# Side-chain changes in a minibinder against an AsnC/Lrp domain protein

The target is a transcription regulator AsnC/Lrp ligand binding domain-containing protein from Chloroflexota.

Target sequence: MVSGDDQSRIRVPTDTGPSGTGRMRRPTREERSVIKAYVLIVTDPGATHRVALALKDINHVTEVHEVMGPYDIVVEVEAEQLTDVPPILADQIRTLEGIQSTTSLVAFPV

Starting minibinder sequence: SNTLIVLMQRPSQAQVRDIMAELELYGKLEFKKSKRALRQFRRQAKAAKKDALRKAKKGENVEMTFTVNQ

Predicted complex (target, then binder):
């Protein structure tokens, strides 16, 4: 038995013909596609931990990691459609003090 | 700086066209405050679409990078 939520979604072309057979289906993950965006952030020196803590309080932010390398923080954002992402970036992430740049990576499940 | 990278693994040409349509809506929202920035994004999207369709025809992966400066 599948319980479906009817919400506006990004029109990503997906081939959604899973072959369910036999007994009741037991999906182990969300039955709907979500858009995942990974935001790579460079912070001001000394600001990384404070920015990371603030990011954890943002709705739709599912993971926040302080990392080593050319970026300081990696953020995972989940959204129901691609057009939900710009407000999160512009209004909730980039408004935090101490962010120098953001690079967003969006992978489409094609 | 404001960079967007879009990755598609071996997309069909139809999938490229659908995703480019979604990216148009994305750009309108992301660059709502600046018609100049939106124009820069659209110019990059036009070039990226041509390259992506070519790669999709060959069965290749597609990566698009959009950099819009303020």
């Amino acid at each position: 038995m599948v319980s479906g939520d009817d919400q506006s979604r990004i029109r990503v072309p997906t081939d959604t013909g899973p072959s369910g057979t036999g007994r009741m289906r037991r999906p182990t993950r969300e039955e709907r596609s979500v858009i995942k965006a990974y935001v790579l952030i460079v912070t001001d020196p000394g600001a990384t931990h404070r920015v990371a803590l603030a990011l954890k309080d943002i709705n739709h932010v599912t993971e926040v990691h302080e990392v080593m390398g050319p970026y300081d923080i990696v953020v995972e954002v989940e959204a129901e459609q691609l057009t939900d992402v710009p407000p999160i970036l512009a209004d909730q992430i980039r408004t935090l003090e101490g962010i120098q740049s953001t690079t967003s990576l969006v992978a489409f499940p094609v | 700086s404001n960079t967007l990278i879009v990755l598609m693994q071996r997309p069909s040409q139809a999938q490229v066209r659908d995703i480019m349509a979604e990216l148009e809506l994305y750009g309108k929202l992301e660059f709502k405050k600046s018609k100049r920035a939106l124009r820069q994004f659209r110019r990059q999207a036009k070039a990226a679409k041509k390259d992506a369709l070519r790669k999709a025809k060959k069965g290749e992966n597609v990566e698009m990078t959009f950099t819009v400066n303020q």

All structures and binding effects described here are computed predictions, not measurements.

## Design 1: D18G+L23W

Our calculations indicate that D18G+L23W disfavors complex formation relative to the starting design, which remains the running best. Both positions lie in the binder's first helix, where D18 has no stable target partner and L23 rests against target L82. The variant cannot be placed reliably on the target, so its contacts are unknown. Glycine may loosen the helix, or tryptophan may be too bulky for the space that leucine fills.

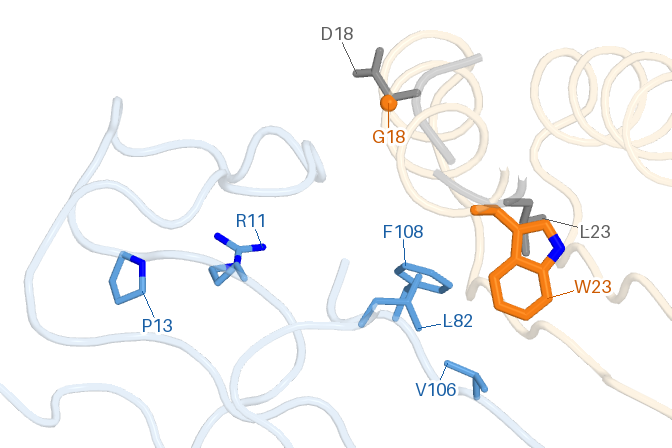
D18G+L23W near target L82, V106 and F108, with old side chains in gray, new ones in orange and target residues in blue. These views use one predicted model apiece and draw its polar contacts as dashes; the description keeps to bonds found in a majority of the models.

## Design 2: E22D+E30N

If E22D+E30N is introduced, binding is predicted to weaken, and the pair is dropped. In the starting binder's first helix, E22 lies against target I10, while E30 contacts target P86 and forms a salt bridge with target R94. No dependable model of the variant complex emerges. Both side chains become shorter, and neutral asparagine cannot form a salt bridge, which is a plausible cause of the decline.

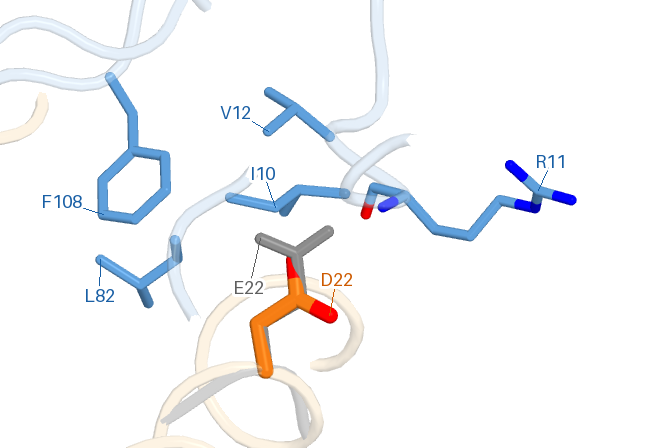
E22D, with the variant laid onto the earlier pose, beside target I10, L82 and F108.

## Design 3: I5T+L23F

In the I5T+L23F variant, the modelled interaction is greatly weakened, so neither change is kept. Binder I5 sits in the first strand, making backbone hydrogen bonds to target S104 and V106 and packing against target L105. The variant's position on the target is uncertain. Threonine offers less nonpolar surface than isoleucine, and phenylalanine at binder position 23 might crowd target L82, but the two effects cannot be separated.

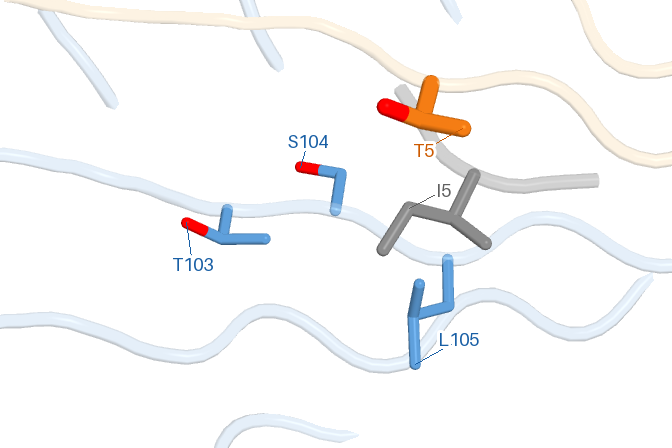
I5T beside target T103, S104 and L105.

## Design 4: E22P+L25F

The calculations find E22P+L25F roughly neutral toward complex formation, leaving the running best unchanged. The binder shifts on the target, and where E22 met target I10, P22 only grazes target L82 and T83. Binder position 25 brushes target T83 as either leucine or phenylalanine. Proline usually strains a helix, so its tolerance here is notable and suggests that the I10 contact is dispensable.

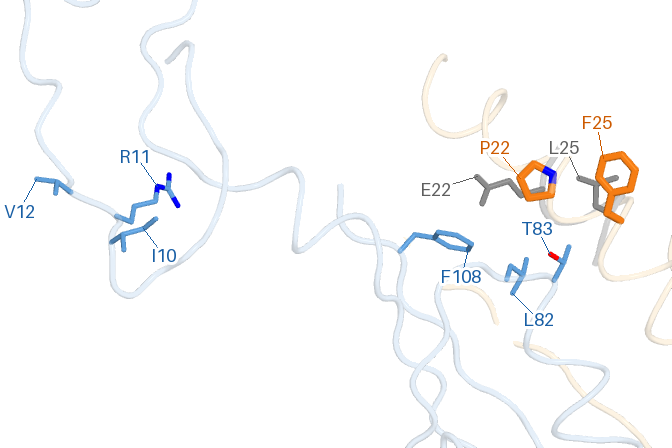
E22P+L25F with target I10, L82, T83 and F108.

## Design 5: I5N+E30N

Introducing I5N+E30N is expected to weaken binding, and the starting design stands. The variant has no reliable placement, so only the original contacts offer clues. Asparagine puts a polar amide where binder I5 met the nonpolar target L105, and removes the charge with which binder E30 paired with target R94. Either loss could account for the result.

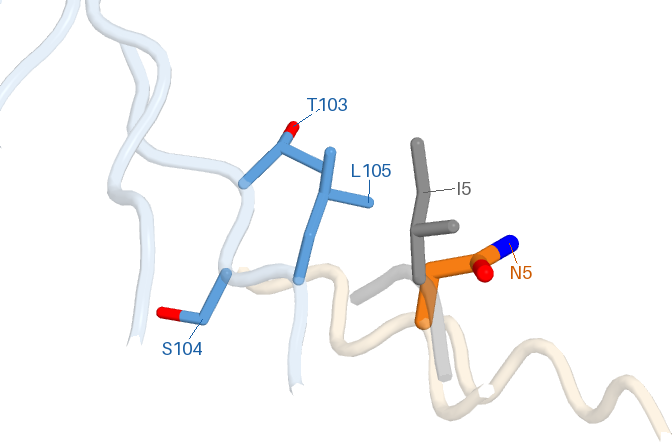
I5N alongside target T103, S104 and L105.

## Design 6: N2H+A14K

In the N2H+A14K variant, the predicted interaction is preserved but no better, so the pair is not adopted. In the binder's first strand, N2 hydrogen-bonds to target R94, whereas H2 leans against that arginine, perhaps an even exchange. Position 14, in the binder's first helix, makes no lasting contact as alanine or lysine.

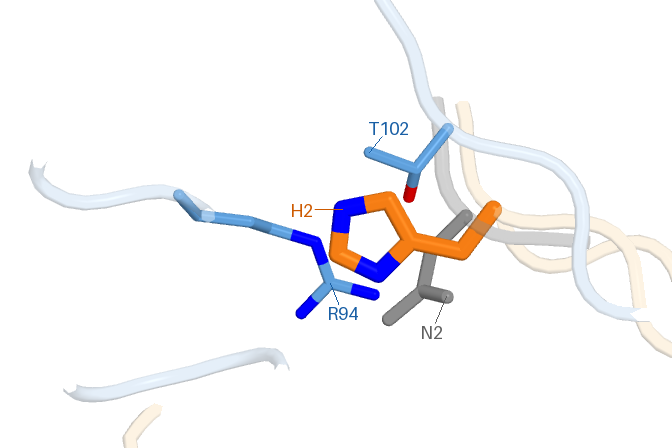
N2H near target R94 and T102.

## Design 7: Q9L

Our calculations indicate that Q9L is neutral toward complex formation, and it is not carried forward. Q9, in a binder loop, only skims target V110. With leucine the binder shifts, and the new side chain skims target F108 as well. Such glancing contact probably buries too little surface to reward a more hydrophobic residue.

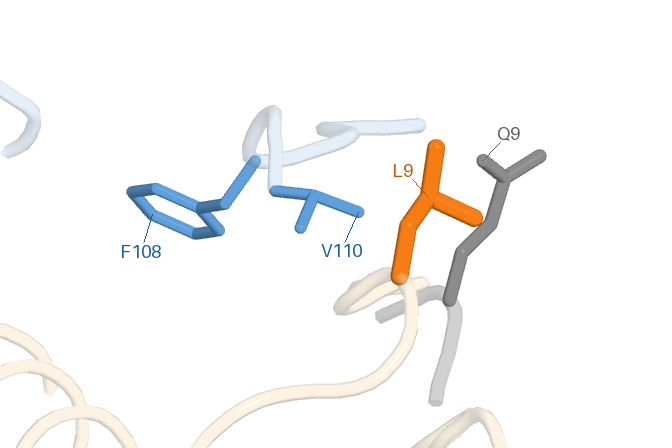
Q9L near target F108 and V110.

## Design 8: Y26W

If Y26W is introduced, binding is predicted to improve greatly, making this design the running best. Y26, in the binder's first helix, lies on the helical target residues L82, V85 and P86. Tryptophan keeps these partners and also reaches target L89 and the strand residue V106. Its larger ring system appears to fill the nonpolar space between the target's helix and strand more completely.

The binder also settles into a different position. Its S1 gains a backbone hydrogen bond with target T102 and its E30 now packs against target R94, while its L23 leaves target L82.

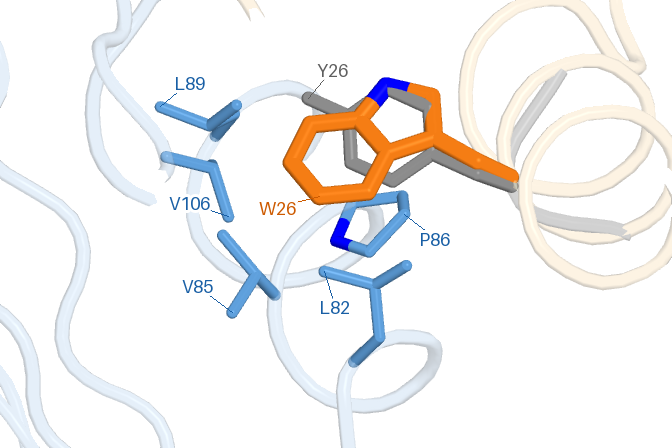
Y26W, with the old binder laid onto the new pose, among target L82, V85, P86, L89 and V106.

## Design 9: A47D

With A47D added to the Y26W design, the computed interaction is preserved, and the running best stays as it is. Position 47 lies in the binder's second helix and has no persistent target contact before or after, which probably explains why the added charge matters little.

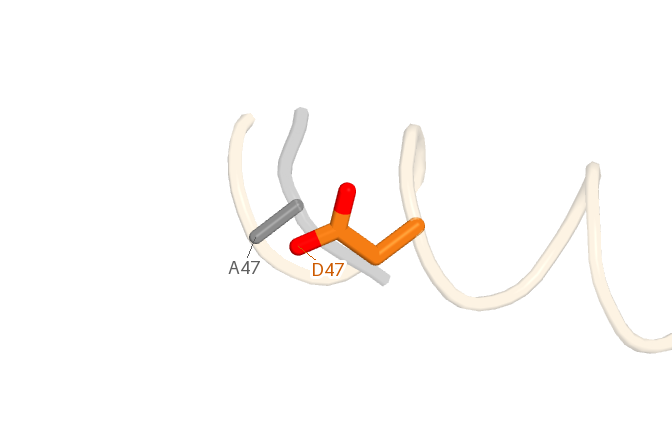
A47D, with no target residue close enough to be drawn.

## Design 10: I19A+K33N

The calculations indicate that I19A+K33N strongly favors complex formation, and both changes join Y26W in the running best. In the binder's first helix, A19 contacts target F108 as isoleucine did. Binder loop position 33 has no stable partner in either form. Elsewhere, binder N2 gains a hydrogen bond to target T102, and binder W26 loses its contact with target L89.

A smaller residue at position 19 may let the helix sit more comfortably against target F108. Because the changes arrive together, however, a contribution from K33N cannot be excluded.

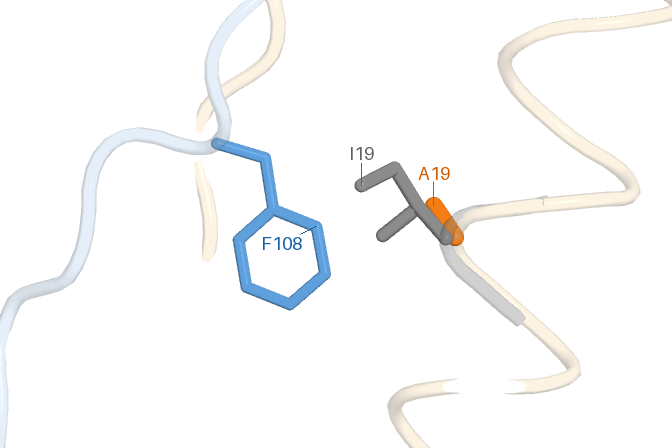
I19A beside target F108, with the old binder laid onto the new pose.

## Design 11: V6L+P11M

If V6L+P11M is introduced, predicted binding weakens sharply, and the pair is discarded. In the binder's first strand, V6 contacts target F108, and leucine adds target V106. Binder loop residue P11 only brushes target V110, whereas methionine lies against F108.

Binder Q9 gains a backbone hydrogen bond with target F108, and binder W26 regains target L89. In exchange, binder M8 and Q15 lose target V110, and binder L23 loses target F108. The larger side chains may displace a better arrangement around the end of the target chain.

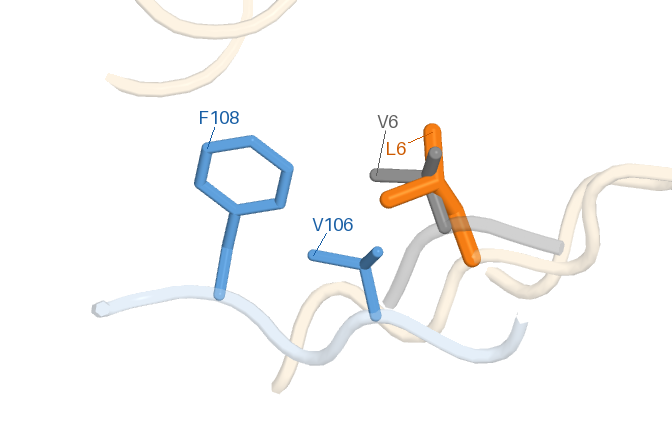
V6L with target V106 and F108.

## Design 12: E30V

In the E30V variant, the modelled interaction is weakened, so glutamate is retained. Valine still touches target P86 but gives up both the salt bridge and the packing with target R94. Binder N2 also loses its hydrogen bonds to target R94 and T102. New contacts from binder S1, E22 and W26, to target R94, F108 and S104 respectively, apparently do not compensate. This single change supports a role for the charge pair, consistent with both E30N designs.

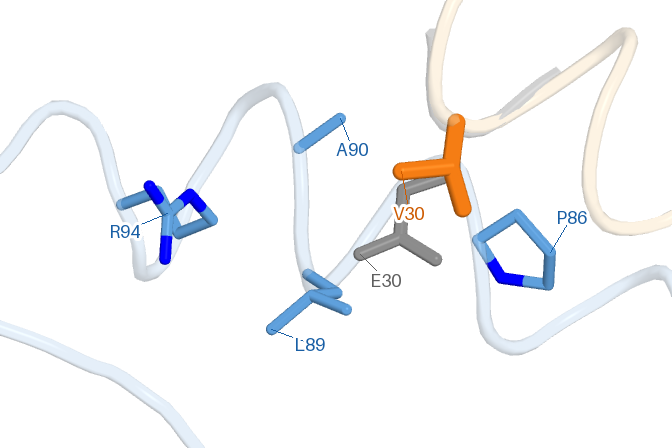
E30V near target P86, L89, A90 and R94.

## Design 13: I5M+A19T

Our calculations indicate that I5M+A19T strongly disfavors complex formation, and neither change is kept. Binder M5 retains isoleucine's packing with target T103 and L105 and its backbone bonds to target S104 and V106. Binder T19 still meets target F108, and binder W26 regains target L89. These contacts do not explain the loss. Methionine's flexibility may suit the strand less well, or the branched threonine may fit the helix less well than alanine.

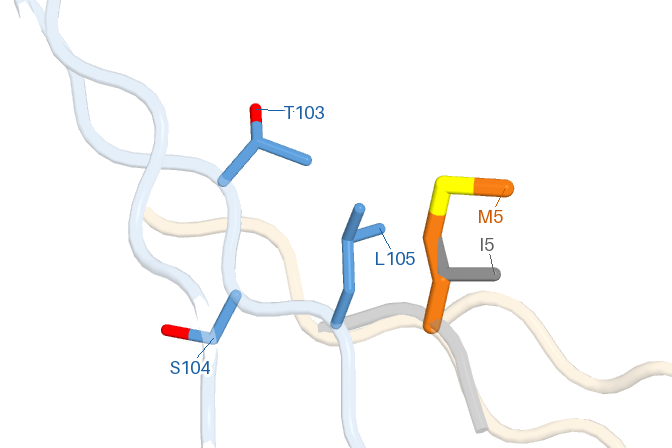
I5M beside target T103, S104 and L105.

## Design 14: Q15V+E22Y

Introducing Q15V+E22Y into the first helix is expected to weaken binding greatly, so the running best is unchanged. Binder E22 by now only grazes target L82, T83 and F108, and tyrosine makes fuller contact with L82 and F108. Binder Q15 rests on target V110, which valine scarcely reaches.

Binder M8 also loses target V110 and binder S1 loses its backbone bond to target T102, although binder W26 regains target L89. The added aromatic contact may come at the expense of both ends of the binder strand.

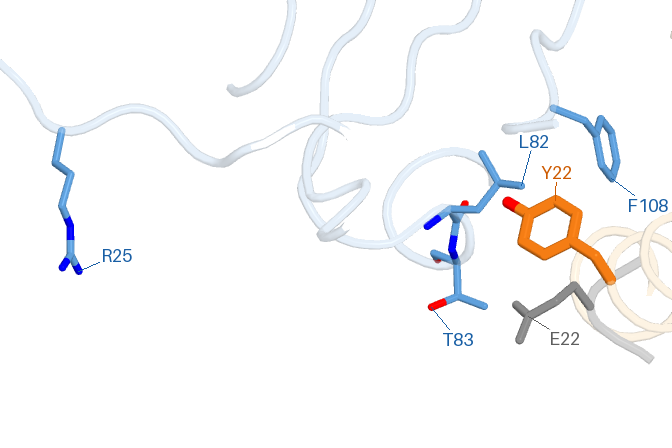
E22Y among target R25, L82, T83 and F108.

## Design 15: M8I+R36K

In the M8I+R36K variant, the predicted interaction is strengthened, and both changes enter the running best. M8, at the end of the binder's first strand, lies against target F108 and V110, which isoleucine touches only lightly. Position 36, in the binder's second helix, has no stable target contact as arginine or lysine. The contacts do not account for the gain, though isoleucine's preference for strand conformations may contribute.

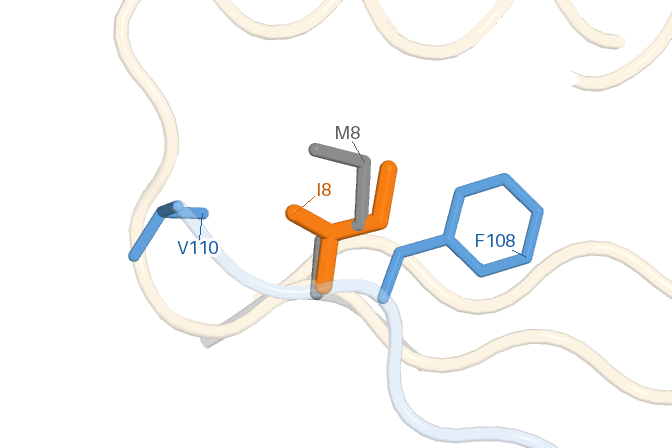
M8I near target F108 and V110, with the old binder laid onto the new pose.

## Design 16: I8M

The calculations show that the reversal I8M disfavors complex formation, so isoleucine stays. Methionine recovers its packing with target F108 and V110, while binder E22 loses contact with target L82. Since binder K36 is still present, this comparison isolates position 8 and shows that isoleucine is preferred despite touching the target less.

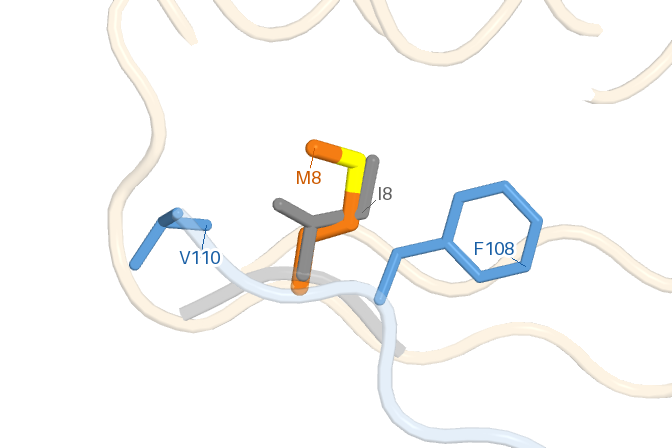
I8M beside target F108 and V110.

## Design 17: S1N+W26F

If S1N+W26F is introduced, binding is predicted to weaken greatly, and the pair is rejected. Binder F26 keeps target L82, V85 and P86 but no longer reaches target V106. Binder N1 merely brushes target S101, T102 and T103, lacking serine's backbone bond to T102.

Binder N2 and T3 also lose their hydrogen bonds to target T102, and binder Q15 leaves target V110, although binder L4 gains target V106. Both the smaller ring and a frayed strand end could contribute.

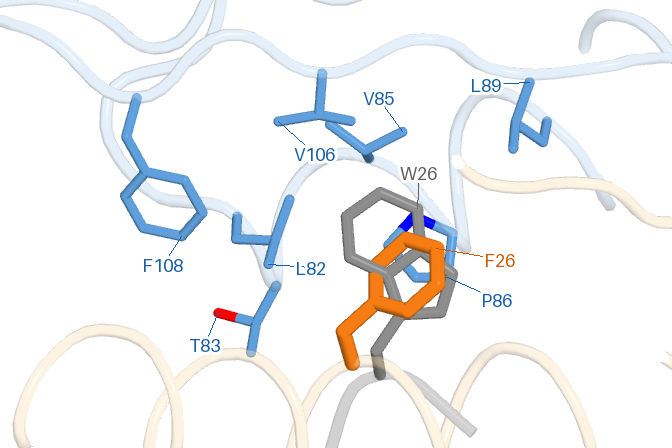
W26F among target L82, V85, P86 and V106.

## Design 18: A19I+W26Y

In the A19I+W26Y variant, which restores two starting residues, the computed interaction is much weaker, and the running best stands. Binder I19 still contacts target F108, but tyrosine, like phenylalanine, covers target L82, V85 and P86 without reaching V106. Binder L23 moves from target F108 to L82, binder N2 loses its bond to target T102, and binder E30 loses its packing with target R94. This largely undoes the contact changes of designs 8 and 10, suggesting that these positions help set how the helix sits.

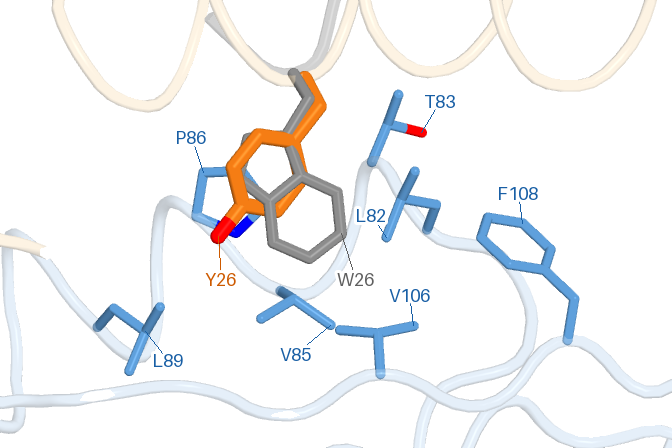
W26Y among target L82, V85, P86 and V106.

## M8I+I19A+Y26W+K33N+R36K

The best design overall is design 15. It carries these five changes, has a confidently modelled interface and is predicted to bind far better than the starting design.

Final sequence: SNTLIVLIQRPSQAQVRDAMAELELWGKLEFKNSKKALRQFRRQAKAAKKDALRKAKKGENVEMTFTVNQ

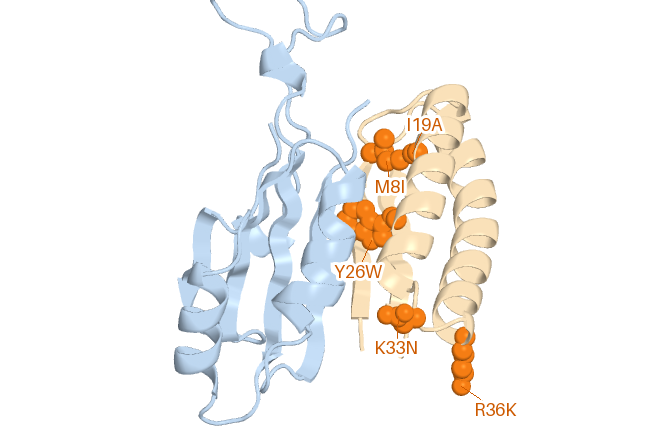
The whole final complex, with the target in pale blue, the binder in pale orange and side chains that differ from the start as orange spheres.

## What the target wants from a binder

The predictions favor a binder strand that pairs with the target from T102 to F108, through the backbones of binder S1, T3, I5 and L7. Branched nonpolar residues appear to suit this strand: I5 against target L105, V6 against target F108, and isoleucine over methionine at position 8. Every replacement of I5 or V6 fares worse, although each comes with a second change.

On the binder's first helix, the clearest preference is for tryptophan at position 26, spanning target L82, V85, P86 and V106. Glutamate is favored at position 30, where it pairs with target R94. A small residue seems best at position 19, facing target F108, on the evidence of paired changes. Binder Q15 on target V110, L23 on target F108 and L29 on target T83 and P86 extend this surface.

The predictions argue against smaller aromatic rings at binder position 26 and loss of the charge at position 30. Less certainly, they disfavor added bulk at positions 6, 11, 19, 22 and 23, around target F108 and L82. Extra contact is a poor guide on its own, since several designs gain it locally while giving up interactions elsewhere and are predicted to bind more weakly.